# An antibody Fv against an Actinocorallia cupin domain-containing protein

Target sequence: MSFVVHVADAVLEASGDGTAAAVLHEAGGVERGIWEIEPGTATDIEADEIFVVIEGRATIVIEDGPTLEVGPGDVCVFDKGARTTWHVHERLRKVYQITGSGG

Starting Fv: VH: EVQLQQSGPELVKPGASVKISCKASGYPFRRRLLNWMKQSPEKSLEWIGEILISEGETTDNQKFKAKATLTVDKSSSTAYMQLKSLTSEDSAVYYCARQMKEYWGQGTSVTVSS VL: DIVLTQSPASLAVSLGQRATISCRASESLDKDDVTFLQWYQQKPGQPPKVLIYAGSNLASGVPARFSGSGSGTDFSLNIHPVEEDDIAMYFCQQDRRLPYTFGGGTKLEIK

In silico complex, binder last:
């Protein structure tokens, strides 16, 4: 099905932990959606992922890897298995694609 | 708001095992780390390990590797920690935490007495 | 393992005054100017509550009278002015390296 979503206006389902998401499309082992996180800190193990930041700002530290600063218009890529710590400075909303769920 | 609901207090005998549950409100698909901590009455908090709920993969503190086993039931979004070969030194409050920095369960008291 | 040493173990402060709690790490908690140290408050019968993340960032809903400072291996939590609601245990915690570790705690009382 073909459709359009205005990312800033999208209604996301809260996970109750300061994050929210909407899965827009899922096919062939690829998931695409919108994700949002409130200011604060979070640690995660990432999937193979590409995302573009629409709103907000964060510092993402990869264990034994680079430190990434992301804001509106930036594209970020994670290799599967990257251990990250997110320091979210402003509520961050991203559009993402994840290939094969992380692990 | 995150709610992590832990199973109730346990009174157990030495040598037994106990399985503590931690159920999250919400839908952890991926990128959901759940951490487990031990707090003994007169000691600081200790990190036991973490589990990636979507995959069941764990990272354990070597100190607890033989004592604690972390598992997850993906269908119910419930994580478990099994403590085995219990001794009085295992008497503590055990916490689960999503985003260890902000979202903690209420704790599960385990008392090991003969 | 990274050892976190808190001082003092116990602190009594008059209402309205400043409380300062120290945390010293056995190795640097910094990576690329990002600090991997949190401060928690714990009241009896409750889980810990984060006050400060990443060395100096105030967690959501935490009053501005709490502040964190320091870098490298030396960190401080300041409470000014101290209020009755601040009677609690306070812990530092590092997430720079596995296993994650906590300080031994500081009990704050009103004198």
């Amino acid at each position: 099905m073909s459709f359009v979503v205005h990312v800033a206006d999208a209604v996301l389902e809260a996970s109750g932990d300061g994050t929210a998401a909407a899965v827009l499309h899922e096919a062939g082992g690829v998931e695409r959606g919108i994700w949002e996180i409130e200011p604060g800190t979070a640690t995660d193990i990432e999937a193979d992922e590409i995302f573009v930041v629409i709103e907000g700002r964060a510092t993402i530290v990869i264990e034994d890897g680079p430190t990434l600063e992301v804001g509106p218009g930036d594209v970020c890529v994670f290799d599967k298995g990257a251990r990250t710590t997110w320091h979210v400075h402003e509520r961050l909303r991203k559009v993402y694609q994840i290939t094969g769920s992380g692990g | 708001e995150v709610q992590l609901q832990q199973s109730g207090p346990e009174l157990v005998k030495p040598g037994a095992s106990v399985k503590i549950s931690c159920k999250a409100s919400g839908y952890p698909f991926r990128r959901r780390l759940l951490n487990w901590m031990k707090q003994s009455p007169e000691k600081s908090l200790e990190w036991i390990g973490e589990i990636l709920i979507s995959e069941g993969e764990t990272t354990d503190n070597q100190k607890f590797k033989a004592k604690a086993t972390l598992t997850v039931d993906k269908s119910s979004s419930t994580a478990y920690m099994q403590l085995k070969s219990l001794t009085s030194e295992d008497s503590a409050v055990y916490y689960c935490a999503r985003q260890m920095k902000e979202y903690w369960g209420q704790g599960t008291s385990v008392t090991v007495s003969s | 393992d990274i050892v976190l040493t808190q001082s003092p173990a116990s602190l009594a402060v008059s209402l309205g005054q400043r409380a300062t709690i120290s945390c010293r790490a056995s190795e640097s908690l910094d990576k690329d100017d990002v600090t991997f140290l949190q401060w928690y408050q714990q009241k009896p019968g409750q889980p810990p509550k984060v006050l400060i993340y990443a060395g100096s960032n105030l967690a959501s809903g935490v009053p501005a009278r709490f502040s964190g400072s320091g870098s490298g291996t030396d960190f401080s939590l300041n409470i000014h002015p101290v209020e009755e609601d601040d009677i609690a245990m306070y812990f530092c915690q590092q997430d720079r390296r596995l296993p994650y570790t906590f300080g031994g705690g500081t009990k704050l009382e009103i004198k």

The site lay mainly on the target's strands. The heavy chain (VH) met Asp17, Thr41 to Ile45 and Arg83, while the light chain (VL) covered Gly40, Val61, Thr85 and His87. Binder positions carry VH or VL and are numbered sequentially along each chain, not by an antibody scheme. Unlabelled residues are the target's.

All structures and binding outcomes here were predicted, not measured. Each step was compared with the reference, the best design up to then.

## The strand from Thr41 to Ile45

Step 1 combined VH R31I, VH Q99Y and VL Y53V, and ranked far lower. No reliable pose emerged. The replacements removed side chains that had paired with Glu49 and lain against Ala42, Gly40 and Thr41, but their effects could not be separated.

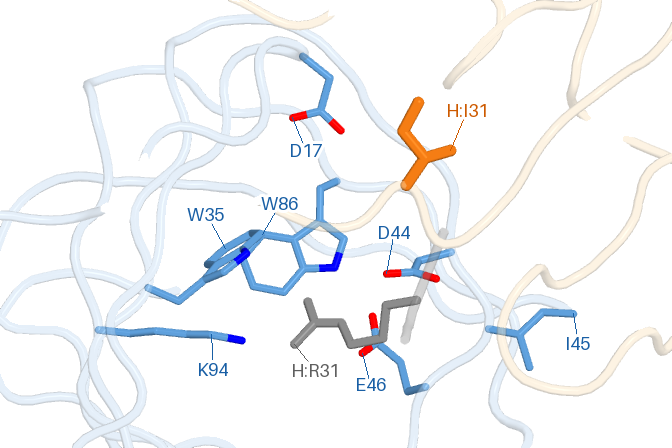
VH R31I overlaid on the reference pose near Asp44, Glu46 and Lys94, with the old side chain gray, the new orange and target residues blue. In every panel, a dashed line is a polar contact in that particular model; the text goes by what most predictions agree on, which may be fewer bonds.

In step 2, VH L33I with VL V34F, Y53N and A54Q was disfavored by the calculation. VH Ile33 kept Asp44 and Ile45 but lost Thr43. The larger VL Phe34 and VL Gln54 reached more of the target, whereas VL Asn53 let go of Gly40 and Thr41.

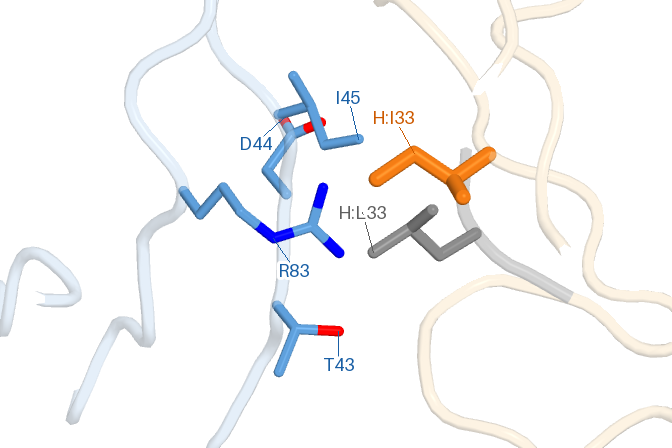
VH L33I beside Thr43, Asp44 and Ile45.

Step 3, VH Q99N and K101R with VL K31R, ranked lower. VL Arg31 added a hydrogen bond to the Ile62 backbone. Both VH replacements, however, gave up hydrogen bonds to Thr43, which may have outweighed that gain.

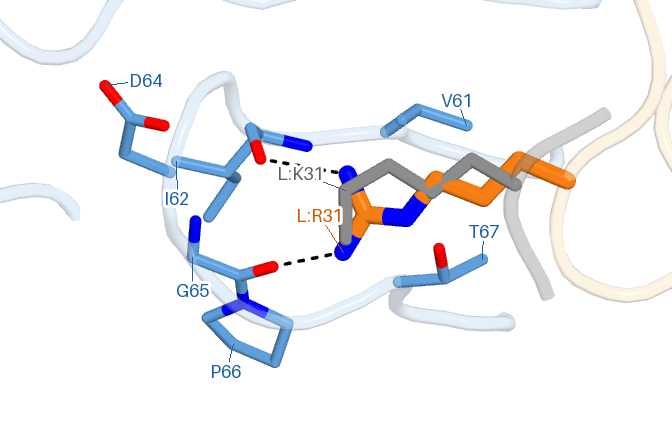
VL K31R near Val61, Ile62 and Gly65.

VH Q99S and E102W, in step 4, were predicted to be advantageous and became the reference. VH Ser99 kept a hydrogen bond to the Thr43 backbone and added a main-chain pairing with it, perhaps because a small side chain let the loop approach. VH Trp102 only grazed Thr41, so its share was unclear.

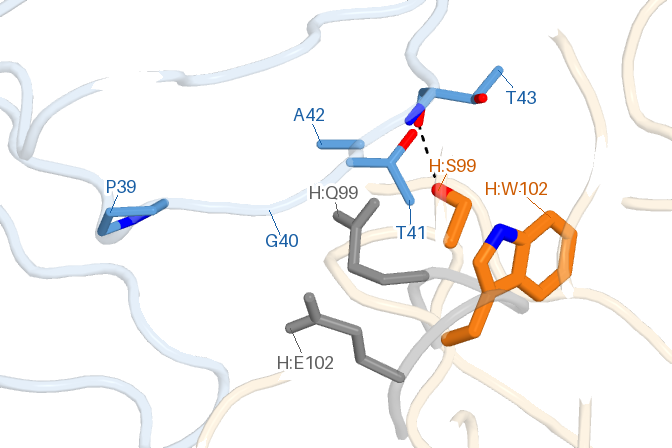
VH Q99S and E102W along Pro39 to Thr43.

## The Val61 patch and its surroundings

Step 5 introduced VL T35Y and F36N and was strongly disfavored. VL Phe36 had covered Val61 and Thr85, and neither new residue held a contact. A small polar amide was probably a poor match for those methyl-bearing side chains.

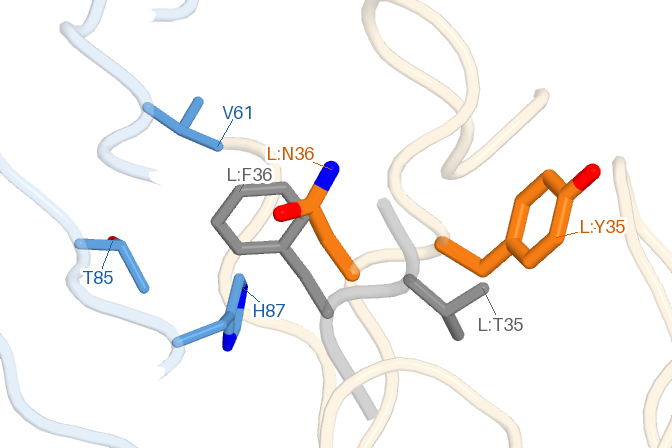
VL F36N and T35Y facing Val61, Thr85 and His87.

Step 6, VH Y103N with VL Y53D and Y100V, ranked lower. VL Asp53 formed hydrogen bonds with Thr41 but left Gly40. Losing the other tyrosines cost most of the contact with Asp17 and a hydrogen bond to Arg83.

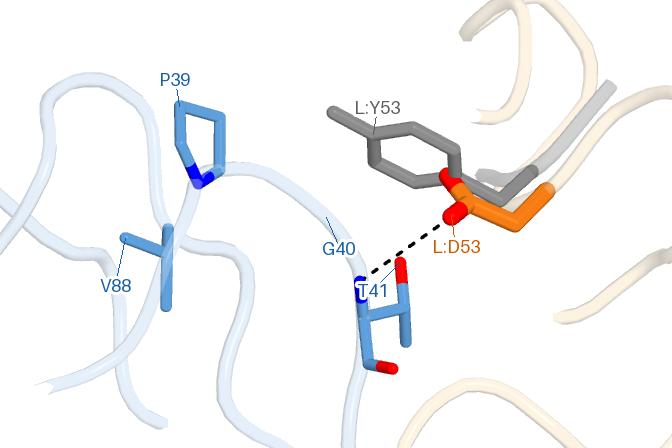
VL Y53D near Gly40 and Thr41.

VH F29S and S99A were predicted to be tolerated in step 7, ranking about level, and the reference stayed. VH Ala99 lost its hold on Thr43, while VH Ser29 gained a hydrogen bond to Asp17. The changes may have offset each other.

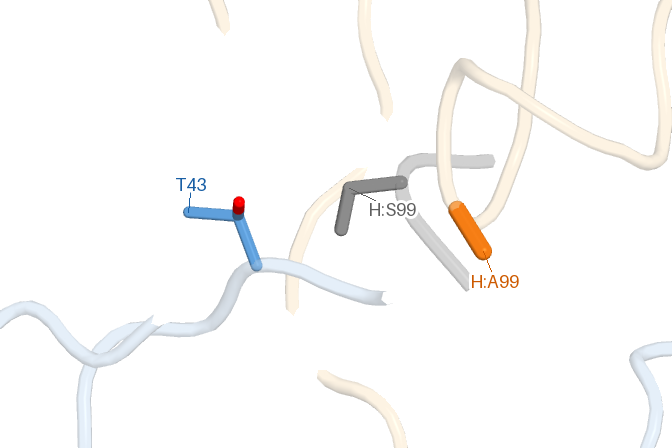
VH S99A beside Thr43.

The calculation strongly disfavored step 8, VH L33V with VL Y100H. The shorter VH Val33 missed Thr43, and VL His100 did not maintain the tyrosine's bond to Arg83. These modest losses did not readily explain so large a drop.

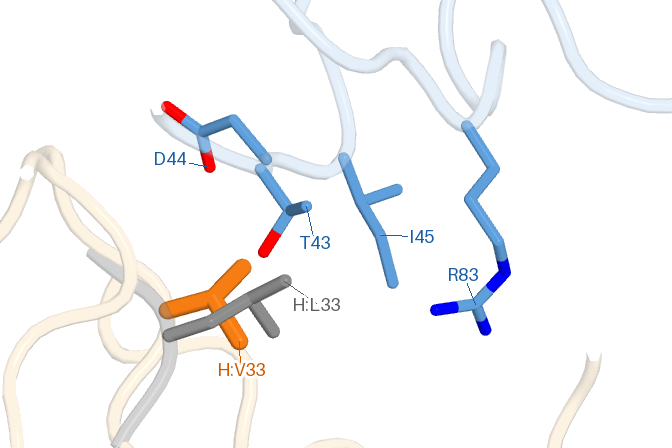
VH L33V near Thr43, Ile45 and Arg83.

Step 9 brought VH P28Y, VH R98Y and VL F36L, ranked about the same, and was not carried forward. VL Leu36 still covered Val61 and Thr85, suggesting that an aliphatic side chain could stand in for the ring. VH Tyr98 lost the Asp17 salt bridge, while VH Tyr28 reached Ala21.

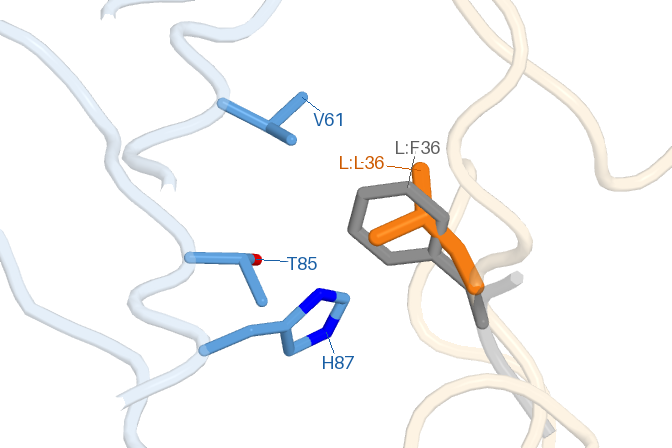
VL F36L against Val61 and Thr85.

In step 10, VH R30W, R32V and K101L with VL F36T were predicted to be damaging. VH Leu101 kept the main-chain pairing with Thr41 and met Gly18, Ile37 and Gly40, but lost a bond to the Pro39 backbone. VH Val32 could not hydrogen-bond to Thr19, and VL Thr36 fell short of Val61 and Thr85.

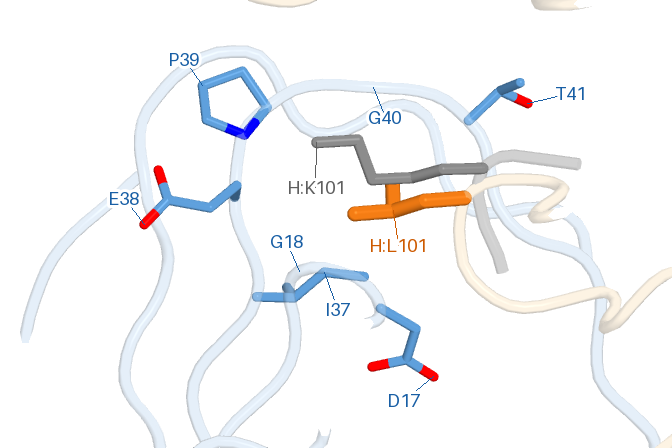
VH K101L among Gly18, Ile37, Gly40 and Thr41.

## The Asp17 loop and the rim of the site

Step 11, VH R30N and R31S with VL F36K and A54R, ranked far lower. The complex could not be placed with confidence. Positive charges where nonpolar residues had met Val61, Thr85 and His87 were a possible cause, though both VH arginines had also gone.

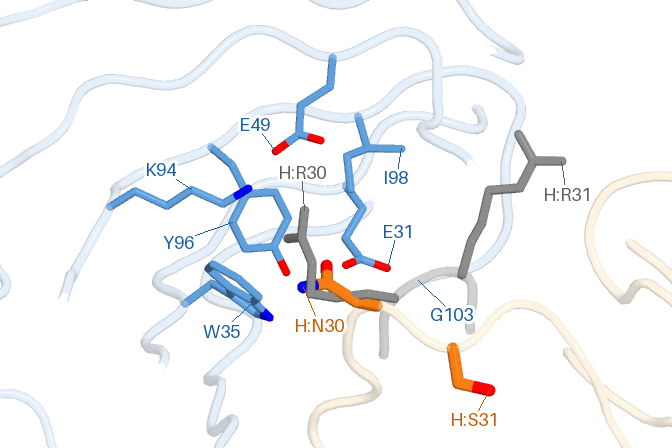
VH R30N and R31S near Glu31, Glu49 and Ile98.

VH G26R, VH Y103R and VL Y53R were predicted to be severely damaging in step 12. No dependable pose remained. The tyrosines had rested against Asp17 and against Gly40 and Thr41, where flexible, charged arginines may have been poor substitutes for flat rings.

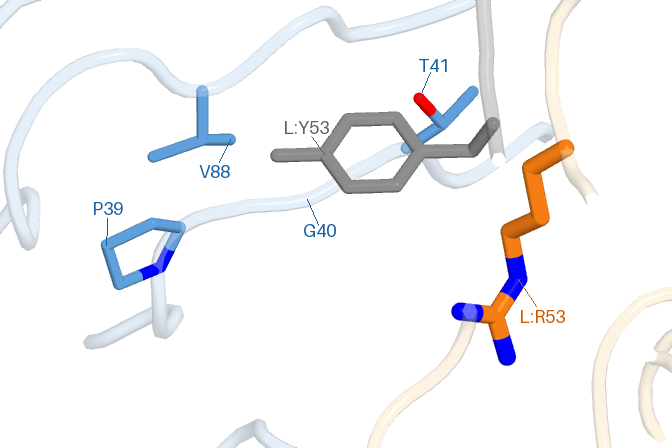
VL Y53R near Pro39, Gly40 and Thr41.

Step 13 tested VH F29I, R30Y and E50S, and ranked lower. VH Ile29, like its predecessor, made no lasting contact, and VH Tyr30 gained a hydrogen bond to Thr19. VH Ser50 forfeited the salt bridge to Arg83, plausibly the larger effect.

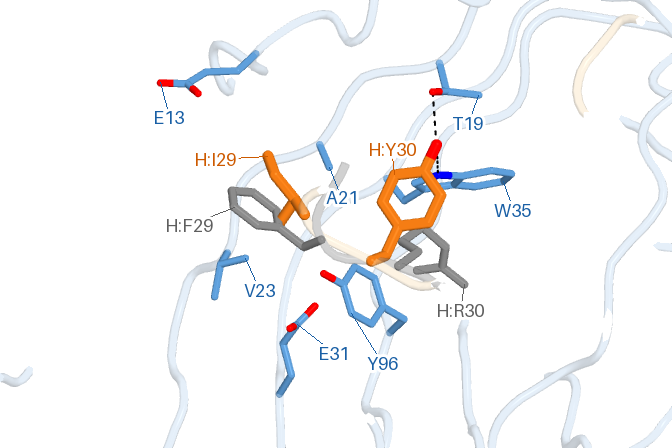
VH R30Y and F29I near Thr19, Ala21 and Glu31.

VH R32I and M100D, in step 14, were disfavored. VH Ile32 lost the hydrogen bond to Thr19. VH Met100 had lain against Asp17 and Ala42, whereas the short aspartate set a negative charge beside Asp17 with no compensating contact of its own.

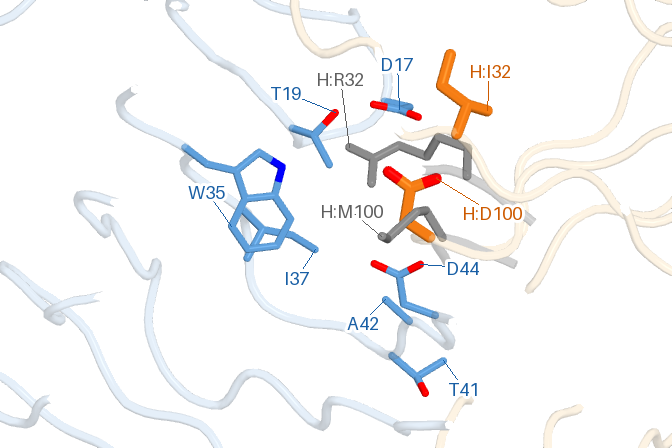
VH M100D and R32I near Asp17, Thr19 and Ala42.

Step 15 joined VH R98Y to VL T35V and Y53N, and ranked lower. The Asp17 salt bridge disappeared, VL Val35 made no contact, and VL Asn53 kept Thr41 but lost Gly40. Since VH R98Y had been tolerated in step 9, suspicion fell more on the VL replacements.

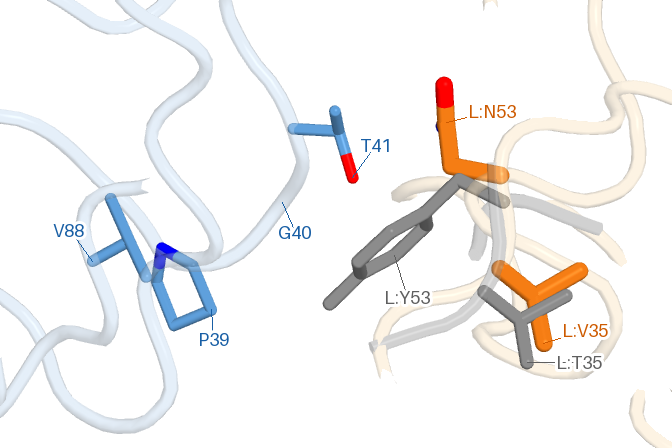
VL Y53N and T35V with Gly40, Thr41 and Val88.

Step 16, VH R32K, E50D and S99Y with VL K31F, was strongly disfavored. It gave no credible pose, having altered the partners of Thr19, Arg83, Thr43 and Gly65 together. As in step 1, tyrosine at VH 99 may have been too bulky beside the strand.

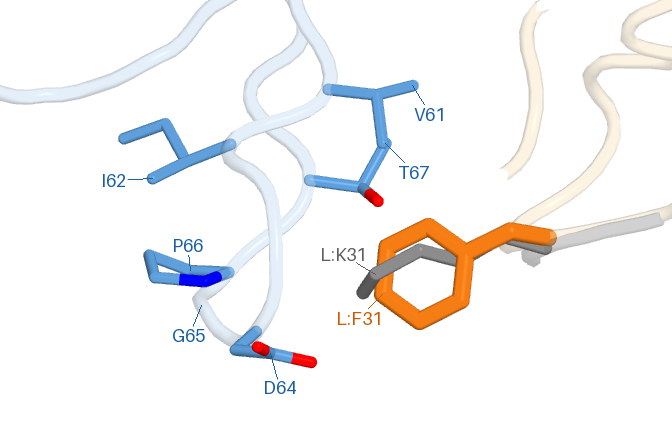
VL K31F overlaid on the reference pose near Val61 and Gly65.

## The surface around Trp35 and Ile37

In step 17, VH E57L and K101R with VL F36L and D95L ranked higher and became the reference. VH Arg101 kept the backbone bonds to Pro39 and Thr41 while extending over Gly18, Ile37 and Glu38. It had made only glancing contact in step 3, so its fit probably depended on its neighbours. VL Leu95 met Thr43, VL Leu36 retained Val61 and Thr85, and VH Leu57 made no steady contact. No single replacement could be credited.

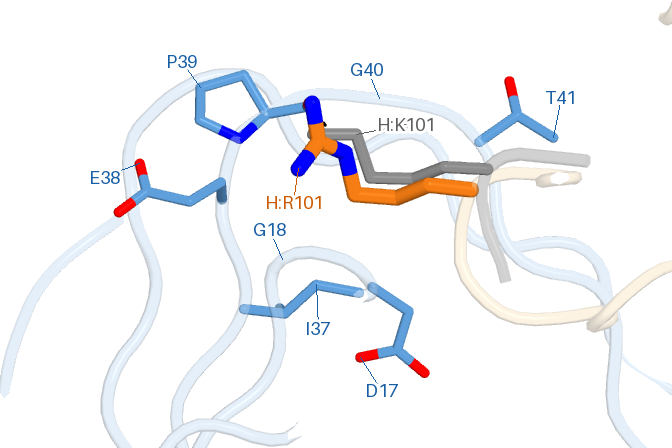
VH K101R alongside Gly18 and Ile37 to Thr41.

Step 18, VH M100E with VL D33G and A59M, was favored by the calculation and carried forward. VH Glu100 sat near the like charge of Asp17, but kept contact with Thr19 and hydrogen-bonded to Trp35. Its extra length may have allowed a bond that the aspartate of step 14 lacked. VL Met59 reached Gly40, while VL Gly33 stayed clear of the target.

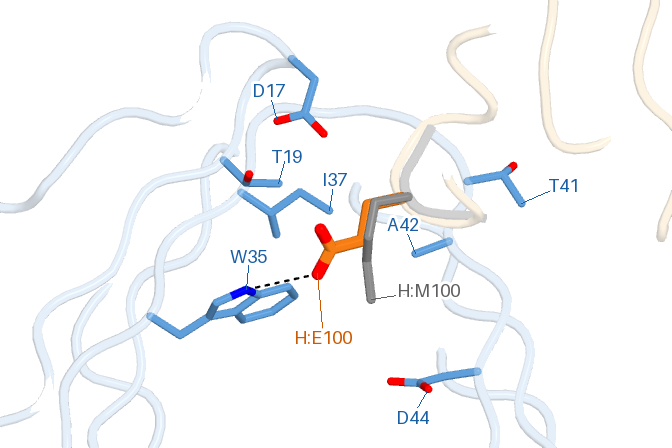
VH M100E among Asp17, Thr19 and Trp35.

## What the target wants from a binder

The design from step 18 was the best overall, ranking far above the start with a confidently predicted interface. It carried VH E57L, Q99S, M100E, K101R and E102W, and VL D33G, F36L, A59M and D95L.

Final Fv: VH: EVQLQQSGPELVKPGASVKISCKASGYPFRRRLLNWMKQSPEKSLEWIGEILISEGLTTDNQKFKAKATLTVDKSSSTAYMQLKSLTSEDSAVYYCARSERWYWGQGTSVTVSS VL: DIVLTQSPASLAVSLGQRATISCRASESLDKDGVTLLQWYQQKPGQPPKVLIYAGSNLMSGVPARFSGSGSGTDFSLNIHPVEEDDIAMYFCQQLRRLPYTFGGGTKLEIK

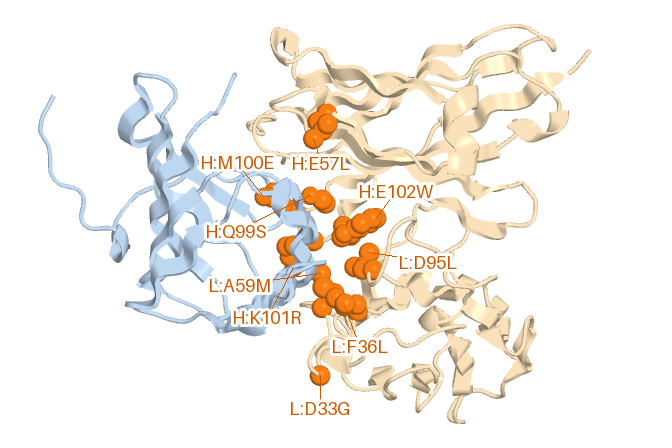
The final complex, with the target pale blue, the binder pale orange and side chains that differ from the start as orange spheres.

The predictions favored a VH CDR3 whose main chain paired with Thr41 and Thr43. That went with a small residue at VH 99, preferably serine, glutamate at VH 100 reaching Trp35, arginine at VH 101 across Ile37, and tryptophan at VH 102 against Thr43.

Around this core, they favored leucine or phenylalanine at VL 36 over Val61 and Thr85, leucine at VH 33 against Asp44 and Ile45, and tyrosines at VL 53 near Gly40 and VH 103 near Asp17. VH Glu50 supplied a complementary charge for Arg83. VH Arg98 did the same for Asp17, though it appeared more dispensable.

The replacements to avoid, as predicted, were tyrosine at VH 99, aspartate at VH 100, polar or charged residues at VL 36, beta-branched residues at VH 33, and loss of VL Tyr53. Every step changed several positions, so these preferences remained inferences.